# Fitting a helical minibinder to a sulfur carrier protein

An exposed patch of β-sheet poses an awkward chemical problem. A binder has to cover nonpolar side chains closely enough to displace water, while leaving nearby charges and backbone groups either solvated or paired. Here the patch belongs to the molybdopterin synthase sulfur carrier subunit of Aedes aegypti, and the binder is a helical miniprotein of 68 residues.

Target sequence: MSQGHRSEEVVRVNLLFFAKSRELVGTSSLDNFPLATSGGHLSGSAVLGTICERFPELVAIRDSVIIAHNEQYCEDLTEPISLADGDEIAVIPPIAGG

Starting binder sequence: SLLDDPNAPVSESQAFRAMQKYIQEYIASGRTESARKESIRRLEKLLKRAVDEDGAKLLRYAINYLER

The predicted pose of the binder on its target:
């Protein structure tokens, strides 16, 4: 049951990779990246998980990386993100040590 | 440095360094309102000089981080 959620609503987003994330992935962007959503919603952790499936190089920084949606910081990755086609998801390495 | 020159272009790597610098200064201040406003002001000035969309987006993400 749970493994079929990908077919409910696919939203295509534009991924952006900055600094260390870009170095690990080998590109600064990937357009039209498909995300399987539940009615247009997907948690930040699920978004990051799907990205890490595509780019396993990011697993090394997965626990410290910052996700931003349409230039808004995703503070709580357990919360659903309301996604629409053409939205931007930025993968930003940790900014502050502390 | 290029971050201090009001006419110098701002690349993506310089935008990331500015993000690190000004967010760290805000945190080091104890997250005061005056430091927040100053860091936002500096990032907004750099945003006007960004030479590519990647740098501009990174600077906007930094500003949004500080405004949360």
């Amino acid at each position: 049951m749970s493994q079929g959620h990908r077919s409910e609503e696919v939203v295509r987003v534009n991924l952006l990779f900055f600094a260390k994330s870009r170095e690990l992935v080998g590109t600064s962007s990937l357009d039209n990246f498909p995300l399987a959503t539940s009615g247009g919603h997907l948690s930040g952790s699920a978004v990051l998980g799907t990205i890490c499936e595509r780019f396993p190089e990011l697993v090394a920084i997965r626990d410290s990386v910052i996700i931003a949606h349409n230039e808004q910081y995703c503070e709580d990755l357990t919360e659903p993100i309301s996604l629409a086609d053409g939205d931007e998801i930025a993968v930003i390495p940790p900014i502050a040590g502390g | 440095s290029l971050l201090d020159d009001p006419n110098a272009p701002v690349s993506e790597s310089q935008a990331f360094r500015a993000m690190q610098k000004y967010i760290q200064e805000y945190i080091a201040s104890g997250r005061t309102e005056s430091a927040r406003k100053e860091s936002i002001r500096r990032l907004e000035k750099l945003l006007k000089r960004a030479v590519d969309e990647d740098g501009a987006k990174l600077l906007r993400y930094a500003i949004n981080y500080l405004e949360r």

The target's strands present L16, F18, I66, A68, E88, A90 and I92. Its loops add A19, the group E71, Q72, Y73 and E75, and the stretch from P93 to I95, while a helix supplies R22.

Every structure and every effect on binding below is a computed estimate, plausible but never measured. Each round makes its mutations on the running best, at first the starting design, which has no reliably predicted position on the target.

## The binder's first and third helices

Round 1 makes D54→L and K57→H in helix 3, where neither original residue has contacts that can be trusted. The prediction is that the pair leaves the binder holding the target about as tightly as before. Its placement stays uncertain, so there is no structural explanation to offer, and the starting design remains the running best.

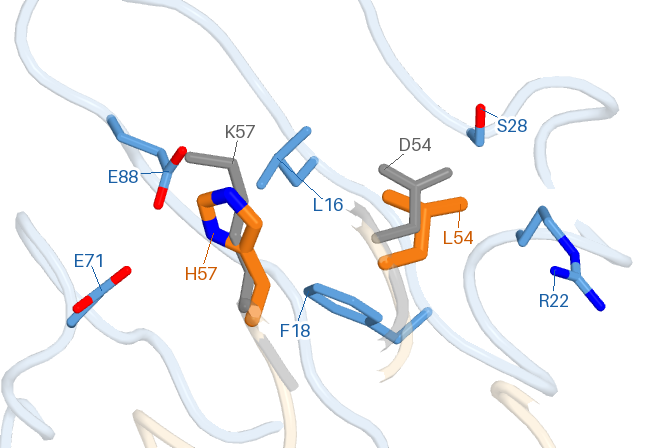
Binder mutations D54→L and K57→H, with old side chains in gray, new ones in orange, and target residues including F18, R22 and E88 in blue. Throughout, dashed lines are the polar contacts of just the one model drawn; the description keeps to bonds found in a majority of the models.

Round 2 moves along helix 3 to R60→Y and N64→S, again without known partners for the old side chains. Grafting these onto the running best loosens its predicted grip. This variant also lacks a dependable pose, which leaves the cause unknown, and both mutations are dropped.

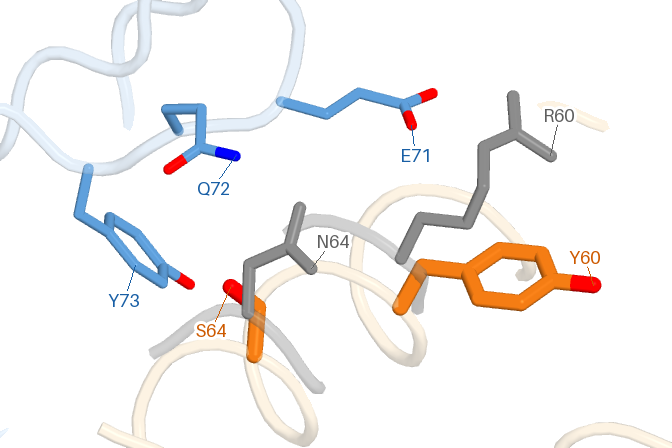
Binder mutations R60→Y and N64→S, with target E71, Q72 and Y73.

Round 3 tries Q20→H and I27→E in helix 1, whose contacts are likewise undefined. For this binder, the pair is predicted to help binding, and it becomes part of the running best. A credible pose now appears: binder H20 hydrogen-bonds to the backbone of target P93 and rests against P94 and I95, while binder E27 has no lasting partner. Histidine plausibly suits this loop because it offers both a donor for a backbone carbonyl and a flat ring for packing. Removing the isoleucine may matter too, so the credit belongs to the pair.

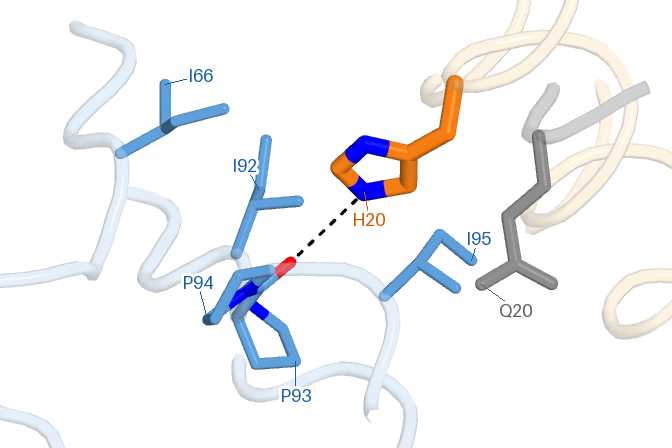
Binder mutation Q20→H, with target I66, I92, P93, P94 and I95.

Round 4 combines H20→Q with D54→K, changing the histidine on target P93 to I95 and an aspartate lying against target F18. The computed verdict is that this is probably a worse binder. The pose becomes uncertain again, and either the charge reversal or the loss of the ring could be responsible. The running best keeps H20 and D54.

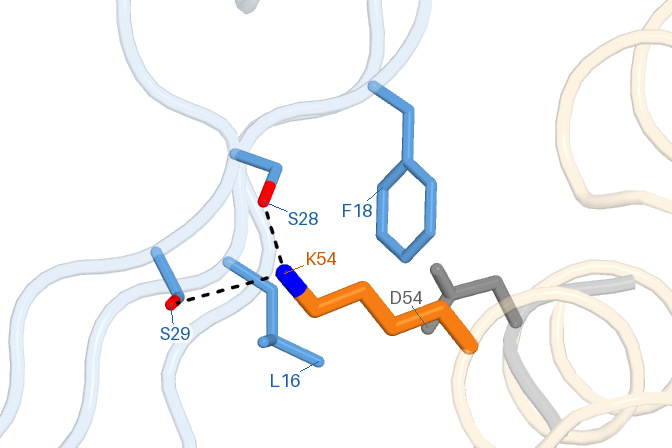
Binder mutation D54→K, with target L16, F18, S28 and S29.

## The target's sheet and the loop beyond I92

Round 5 makes I23→V and L58→Y. Binder I23 touches target Y73, and binder L58 sits against target F18 and I92. By prediction, these mutations leave the binder attached less tightly, and they are discarded. No trustworthy pose remains to inspect, but tyrosine may be too bulky for the leucine's place, or valine too short to reach target Y73.

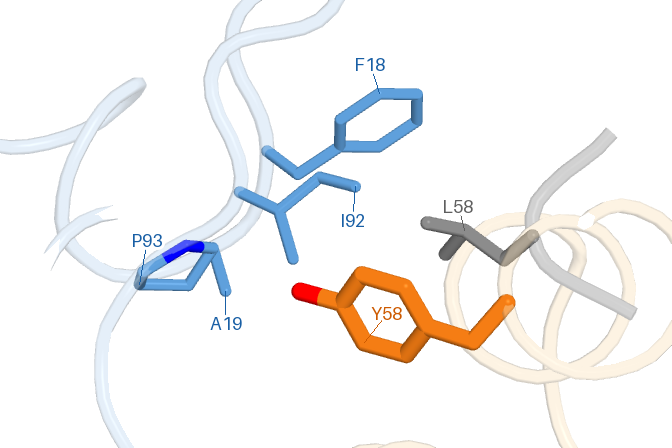
Binder mutation L58→Y, with target F18, A19, I92 and P93.

Round 6 tests R17→E alone, at a helix 1 arginine that only grazes target I95. Adding it to the running best leaves the modelled grip essentially unchanged. The glutamate makes no persistent contact. Nearby, binder H20 moves its hydrogen bond from the backbone of target P93 to that of A96, binder M19 shifts from target I92 to I95, and binder F16 loses touch with target I95. The charge at position 17 seems to matter little, and R17 stays.

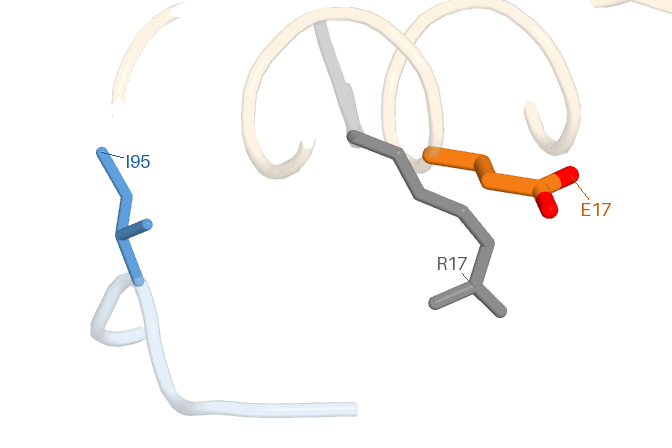
Binder mutation R17→E, with target I95.

Round 7 pairs H20→L with Y61→Q. The histidine bonds to the backbone of target P93, while the helix 3 tyrosine spreads across target F18, E71, Y73, A90 and I92. For this binder, the combination is expected to hinder binding, and it is not kept. The variant cannot be placed with confidence. Leucine has no side-chain hydrogen-bond donor and glutamine has no aromatic face, so either could contribute.

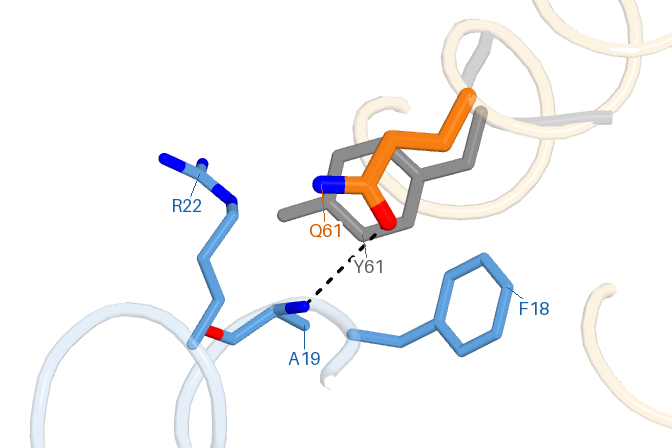
Binder mutation Y61→Q, with the old binder laid onto the new pose and target F18, A19 and R22 drawn.

Round 8 makes M19→S and S29→A in helix 1. Binder M19 leans on target I92, whereas binder S29 has no stable contact. The prediction marks this as a far better binder, and both mutations are carried forward. Neither new residue touches the target steadily, although binder N64 now meets target Q72. These contacts do not explain so large a gain. Removing a bulky methionine might let the helices settle, and alanine generally favors a helix, but the two effects are not separated.

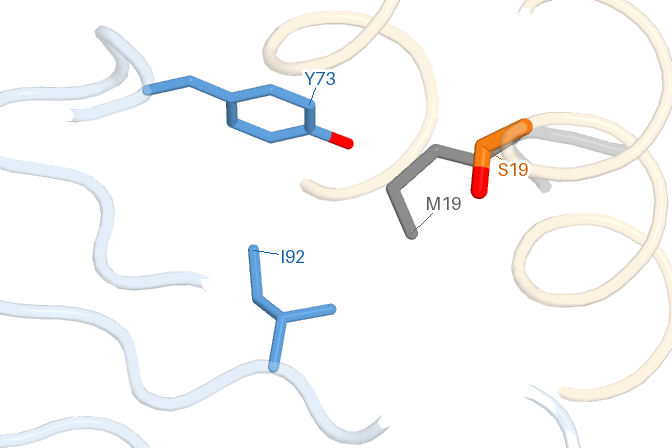
Binder mutation M19→S, with target Y73 and I92.

Round 9 introduces F16→L, replacing a binder ring that contacts target A19, P93 and I95. The mutation is predicted to leave the binder holding on more tightly, and it joins the running best. Binder L16 still touches target P93 and I95, while binder E12 now reaches target A19 and binder D54 forms a salt bridge with target R22. In exchange, binder K57 loses target L16 and its salt bridge to E88, and binder Y61 loses target A68. The smaller leucine likely lets the binder sit closer to target A19 and R22 while still covering the loop.

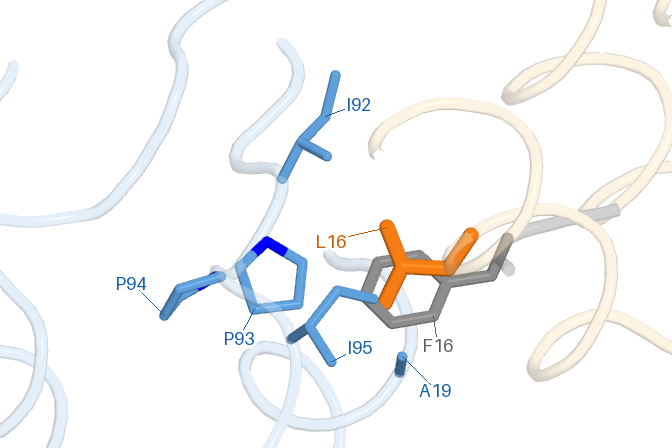
Binder mutation F16→L, with target A19 and I92 through I95.

## Helix 3 and the loop around target Y73

Round 10 makes K57→L and Y65→H. The lysine lies against target F18, and the tyrosine against target Y73 and E75. Grafting the pair onto the running best leaves its computed grip about the same. Both replacements preserve that packing, and binder H65 adds a hydrogen bond to target E75. An exposed hydrogen bond often gains little because it replaces one to water, which may be the case here. Neither mutation is adopted.

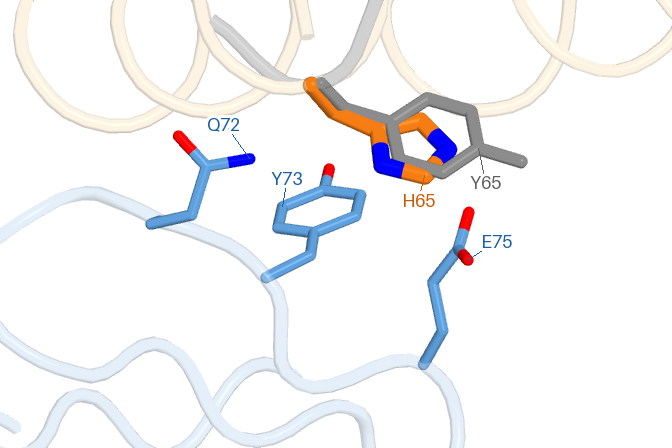
Binder mutation Y65→H, with target Q72, Y73 and E75.

Round 11 tries Y61→L and N64→H. Binder Y61 covers target F18, E71, Y73, A90 and I92, and binder N64 hydrogen-bonds to the backbone of target E71. For this binder, the pair greatly hinders predicted binding and is rejected. Binder H64 keeps the backbone bond and touches target E71 and Q72, but binder L61 reaches only target F18 and E71. Elsewhere, binder D54 leaves target F18, and binder E27 approaches the like charge of target E75. Lost coverage at position 61 is a likely cause, which new salt bridges from binder K57 to target E71 and E88 apparently cannot offset.

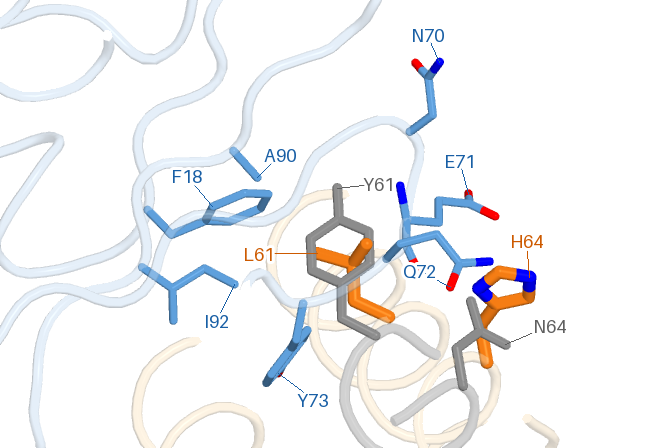
Binder mutations Y61→L and N64→H, with target residues including F18, E71, Q72, Y73, A90 and I92.

## Target P93, I95 and the neighboring strands

Round 12 combines L16→V with H20→Q. Both old residues touch target I95; the leucine also rests on target P93, whose backbone bonds to the histidine. The computed result is a far worse binder, so the running best stands. Binder V16 retains only target I95, and binder Q20 bonds to the I95 backbone instead. Binder E12 stops packing against target A19 and binder D54 loses its bridge to target R22, while the contacts given up in round 9 return. Valine, shorter and less comfortable in a helix, may undo that round's seating, though glutamine could share the blame.

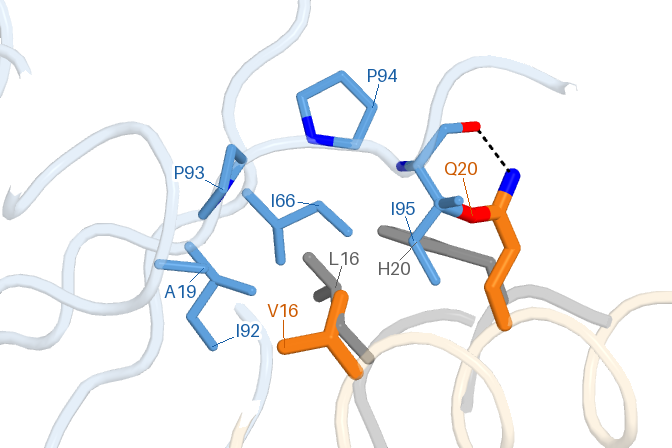
Binder mutations L16→V and H20→Q, with target A19, I66 and I92 through I95.

Round 13 pairs H20→Q, at the same loop-bonding histidine, with R42→K, at a helix 2 residue without a regular target partner. These are expected to leave the binder attached about as tightly, and neither is retained. Binder Q20 bonds to the backbones of target P93 and I95, while binder R17 slips off I95. Glutamine therefore appears able to do the histidine's job in this setting, which points toward valine as the main problem in round 12.

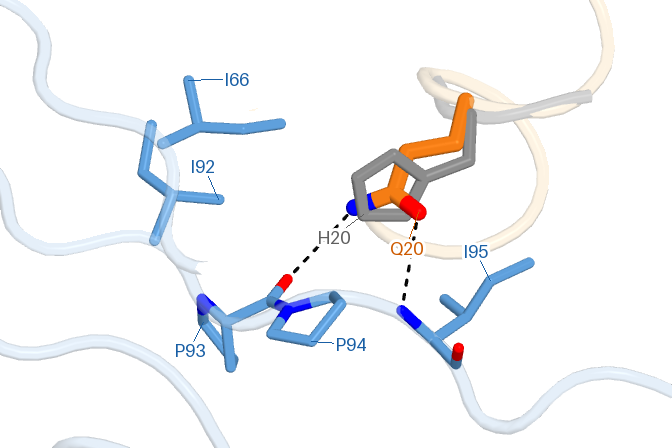
Binder mutation H20→Q, with target I66, I92, P93, P94 and I95.

Round 14 makes R17→K, beside target I95, and Y61→F, at the ring spanning target F18, E71, Y73, A90 and I92. Placing both on the running best makes no appreciable difference to its predicted grip, and it stays as it is. Binder K17 still meets target I95, and binder F61 keeps all the tyrosine's partners while adding target A68. The ring at position 61 seems to do the work, with the hydroxyl dispensable.

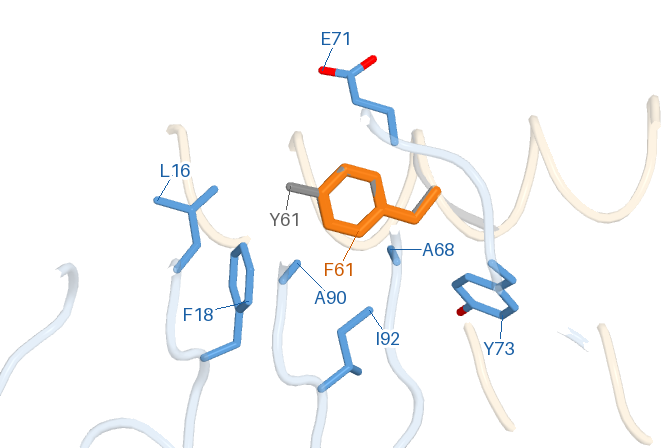
Binder mutation Y61→F, with target L16, F18, A68, E71, Y73, A90 and I92.

Round 15 tries H20→L and Y61→N, replacing the donor to target P93 and the ring over the target's sheet. For this binder, the pair is predicted to hinder binding severely, and it is set aside. No reliable pose emerges. As in round 7, the likely cost is giving up a backbone hydrogen bond and broad aromatic packing together, in unknown proportions.

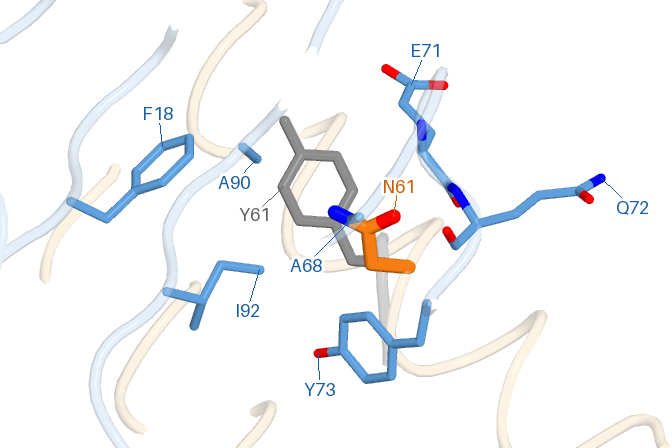
Binder mutation Y61→N, with target residues including F18, E71, Y73, A90 and I92.

## Around target F18, A19 and R22

Round 16 makes E12→D and L16→V. Binder E12 touches target A19, hydrogen-bonds to its backbone and forms a salt bridge with target R22; binder L16 lies on target P93 and I95. The variant is modelled as a far worse binder and is dropped. The shorter residues keep these contacts, and binder D12 even adds target F18. However, binder H20 loses its bond to target P93, and binder D54 its bridge to target R22. Shorter side chains may pull the binder out of position to reach the same partners. Since valine also appears in round 12, aspartate cannot be judged separately.

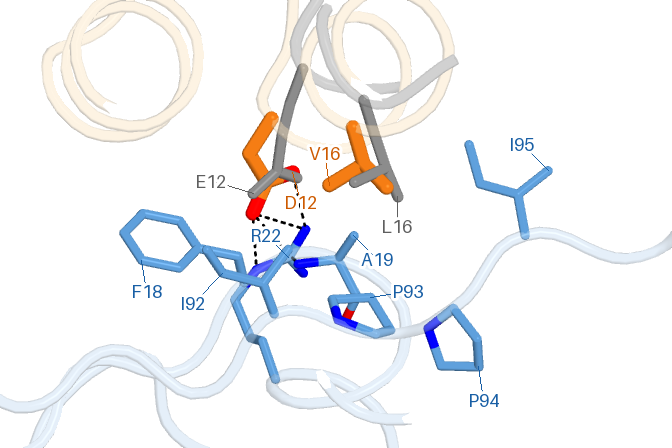
Binder mutations E12→D and L16→V, with target F18, A19, R22 and I92 through I95.

Round 17 tests E12→Q alone, changing the partner of target A19 and R22 to a neutral residue of similar size. By prediction, it leaves the binder holding the target far less tightly, so E12 stays. Binder Q12 keeps the backbone bond to target A19 and touches F18 and A19, but the salt bridge is gone. Binder L16 and H20 also lose their hold on target P93, despite some new packing by helix 3. The negative charge likely matters both for pairing with target R22 and for keeping helix 1 in place.

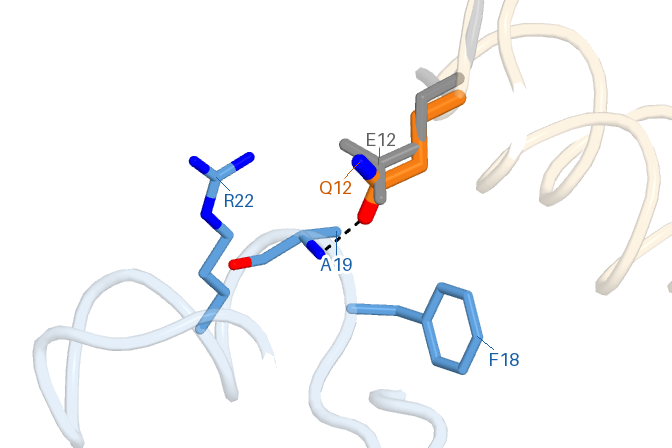
Binder mutation E12→Q, with target F18, A19 and R22.

Round 18 brings in K57→W and Y61→R. Both old residues touch target F18, and the tyrosine extends over target E71, Y73, A90 and I92. Grafting these onto the running best sharply loosens its predicted grip, and neither is kept. With the pose unresolved, the cause is conjecture: arginine would put a charge over a largely nonpolar patch, and tryptophan might crowd target F18.

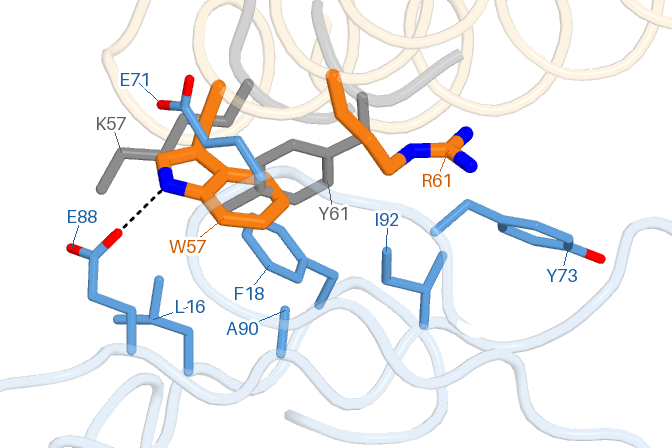
Binder mutations K57→W and Y61→R, with target residues including F18, E71, Y73, E88 and I92.

Round 19 applies I23→V and L58→Y, the pair from round 5, to the current running best. Binder I23 still contacts target Y73, and binder L58 target F18 and I92. For this binder, the pair greatly hinders computed binding and is rejected. The defined pose again disappears, suggesting that the intervening mutations have not relaxed the need for a close fit at one or both positions.

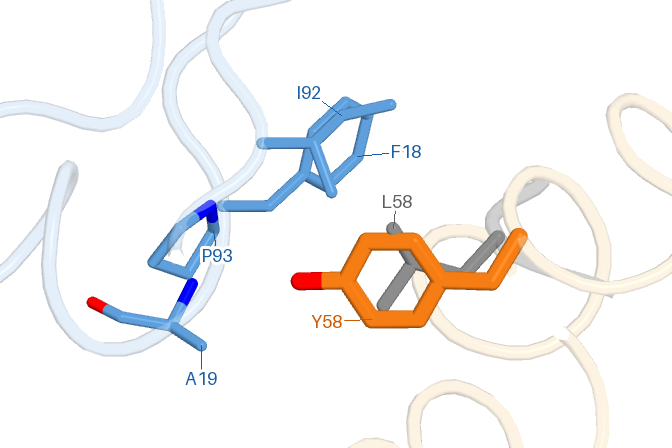
Binder mutation L58→Y, with target F18, A19, I92 and P93.

## The whole interface

The overall best is the design from round 9, carrying F16→L, M19→S, Q20→H, I27→E and S29→A. It is predicted to bind far better than the starting design, with a confidently modelled interface.

Final binder sequence: SLLDDPNAPVSESQALRASHKYIQEYEAAGRTESARKESIRRLEKLLKRAVDEDGAKLLRYAINYLER

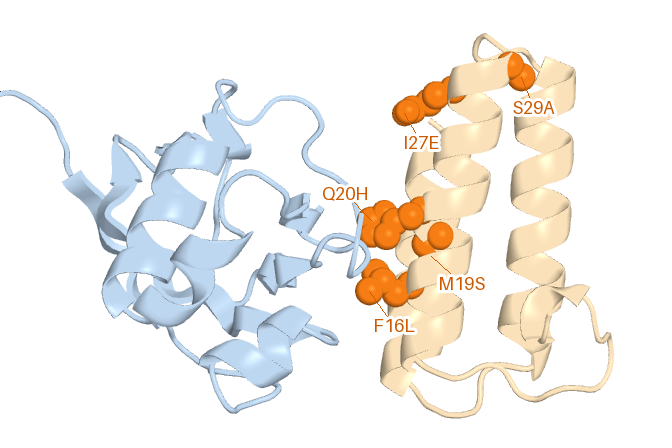
The whole final complex, with the target in pale blue, the binder in pale orange and side chains that differ from the start as orange spheres.

Over the target's sheet, the predictions favor a well-fitted nonpolar center. Binder position 61 suits an aromatic ring, tyrosine or phenylalanine, spanning target F18, Y73, A90 and I92. Beside it, binder L58 covers target F18 and I92, and binder I23 meets target Y73. Leucine is preferred at binder position 16, against target P93 and I95, and serine at 19 with alanine at 29 is strongly favored as a pair.

Around that center, the predictions favor specific polar partners. The clearest is glutamate at binder position 12, pairing with target R22, which binder D54 also reaches. Position 20 suits a donor to the backbone of target P93, either histidine or, in the improved design, glutamine. Binder N64 similarly bonds to the backbone of target E71. Binder positions 17, 42 and 65 tolerate the replacements tried, and 57 accepts leucine.

The predictions argue most directly against removing the charge at binder position 12. On the evidence of paired mutations, they also disfavor nonaromatic residues at 61, valine at 16, leucine at 20, and valine at 23 together with tyrosine at 58. Extra salt bridges or hydrogen bonds at the rim are not expected to make up for a poorly covered center.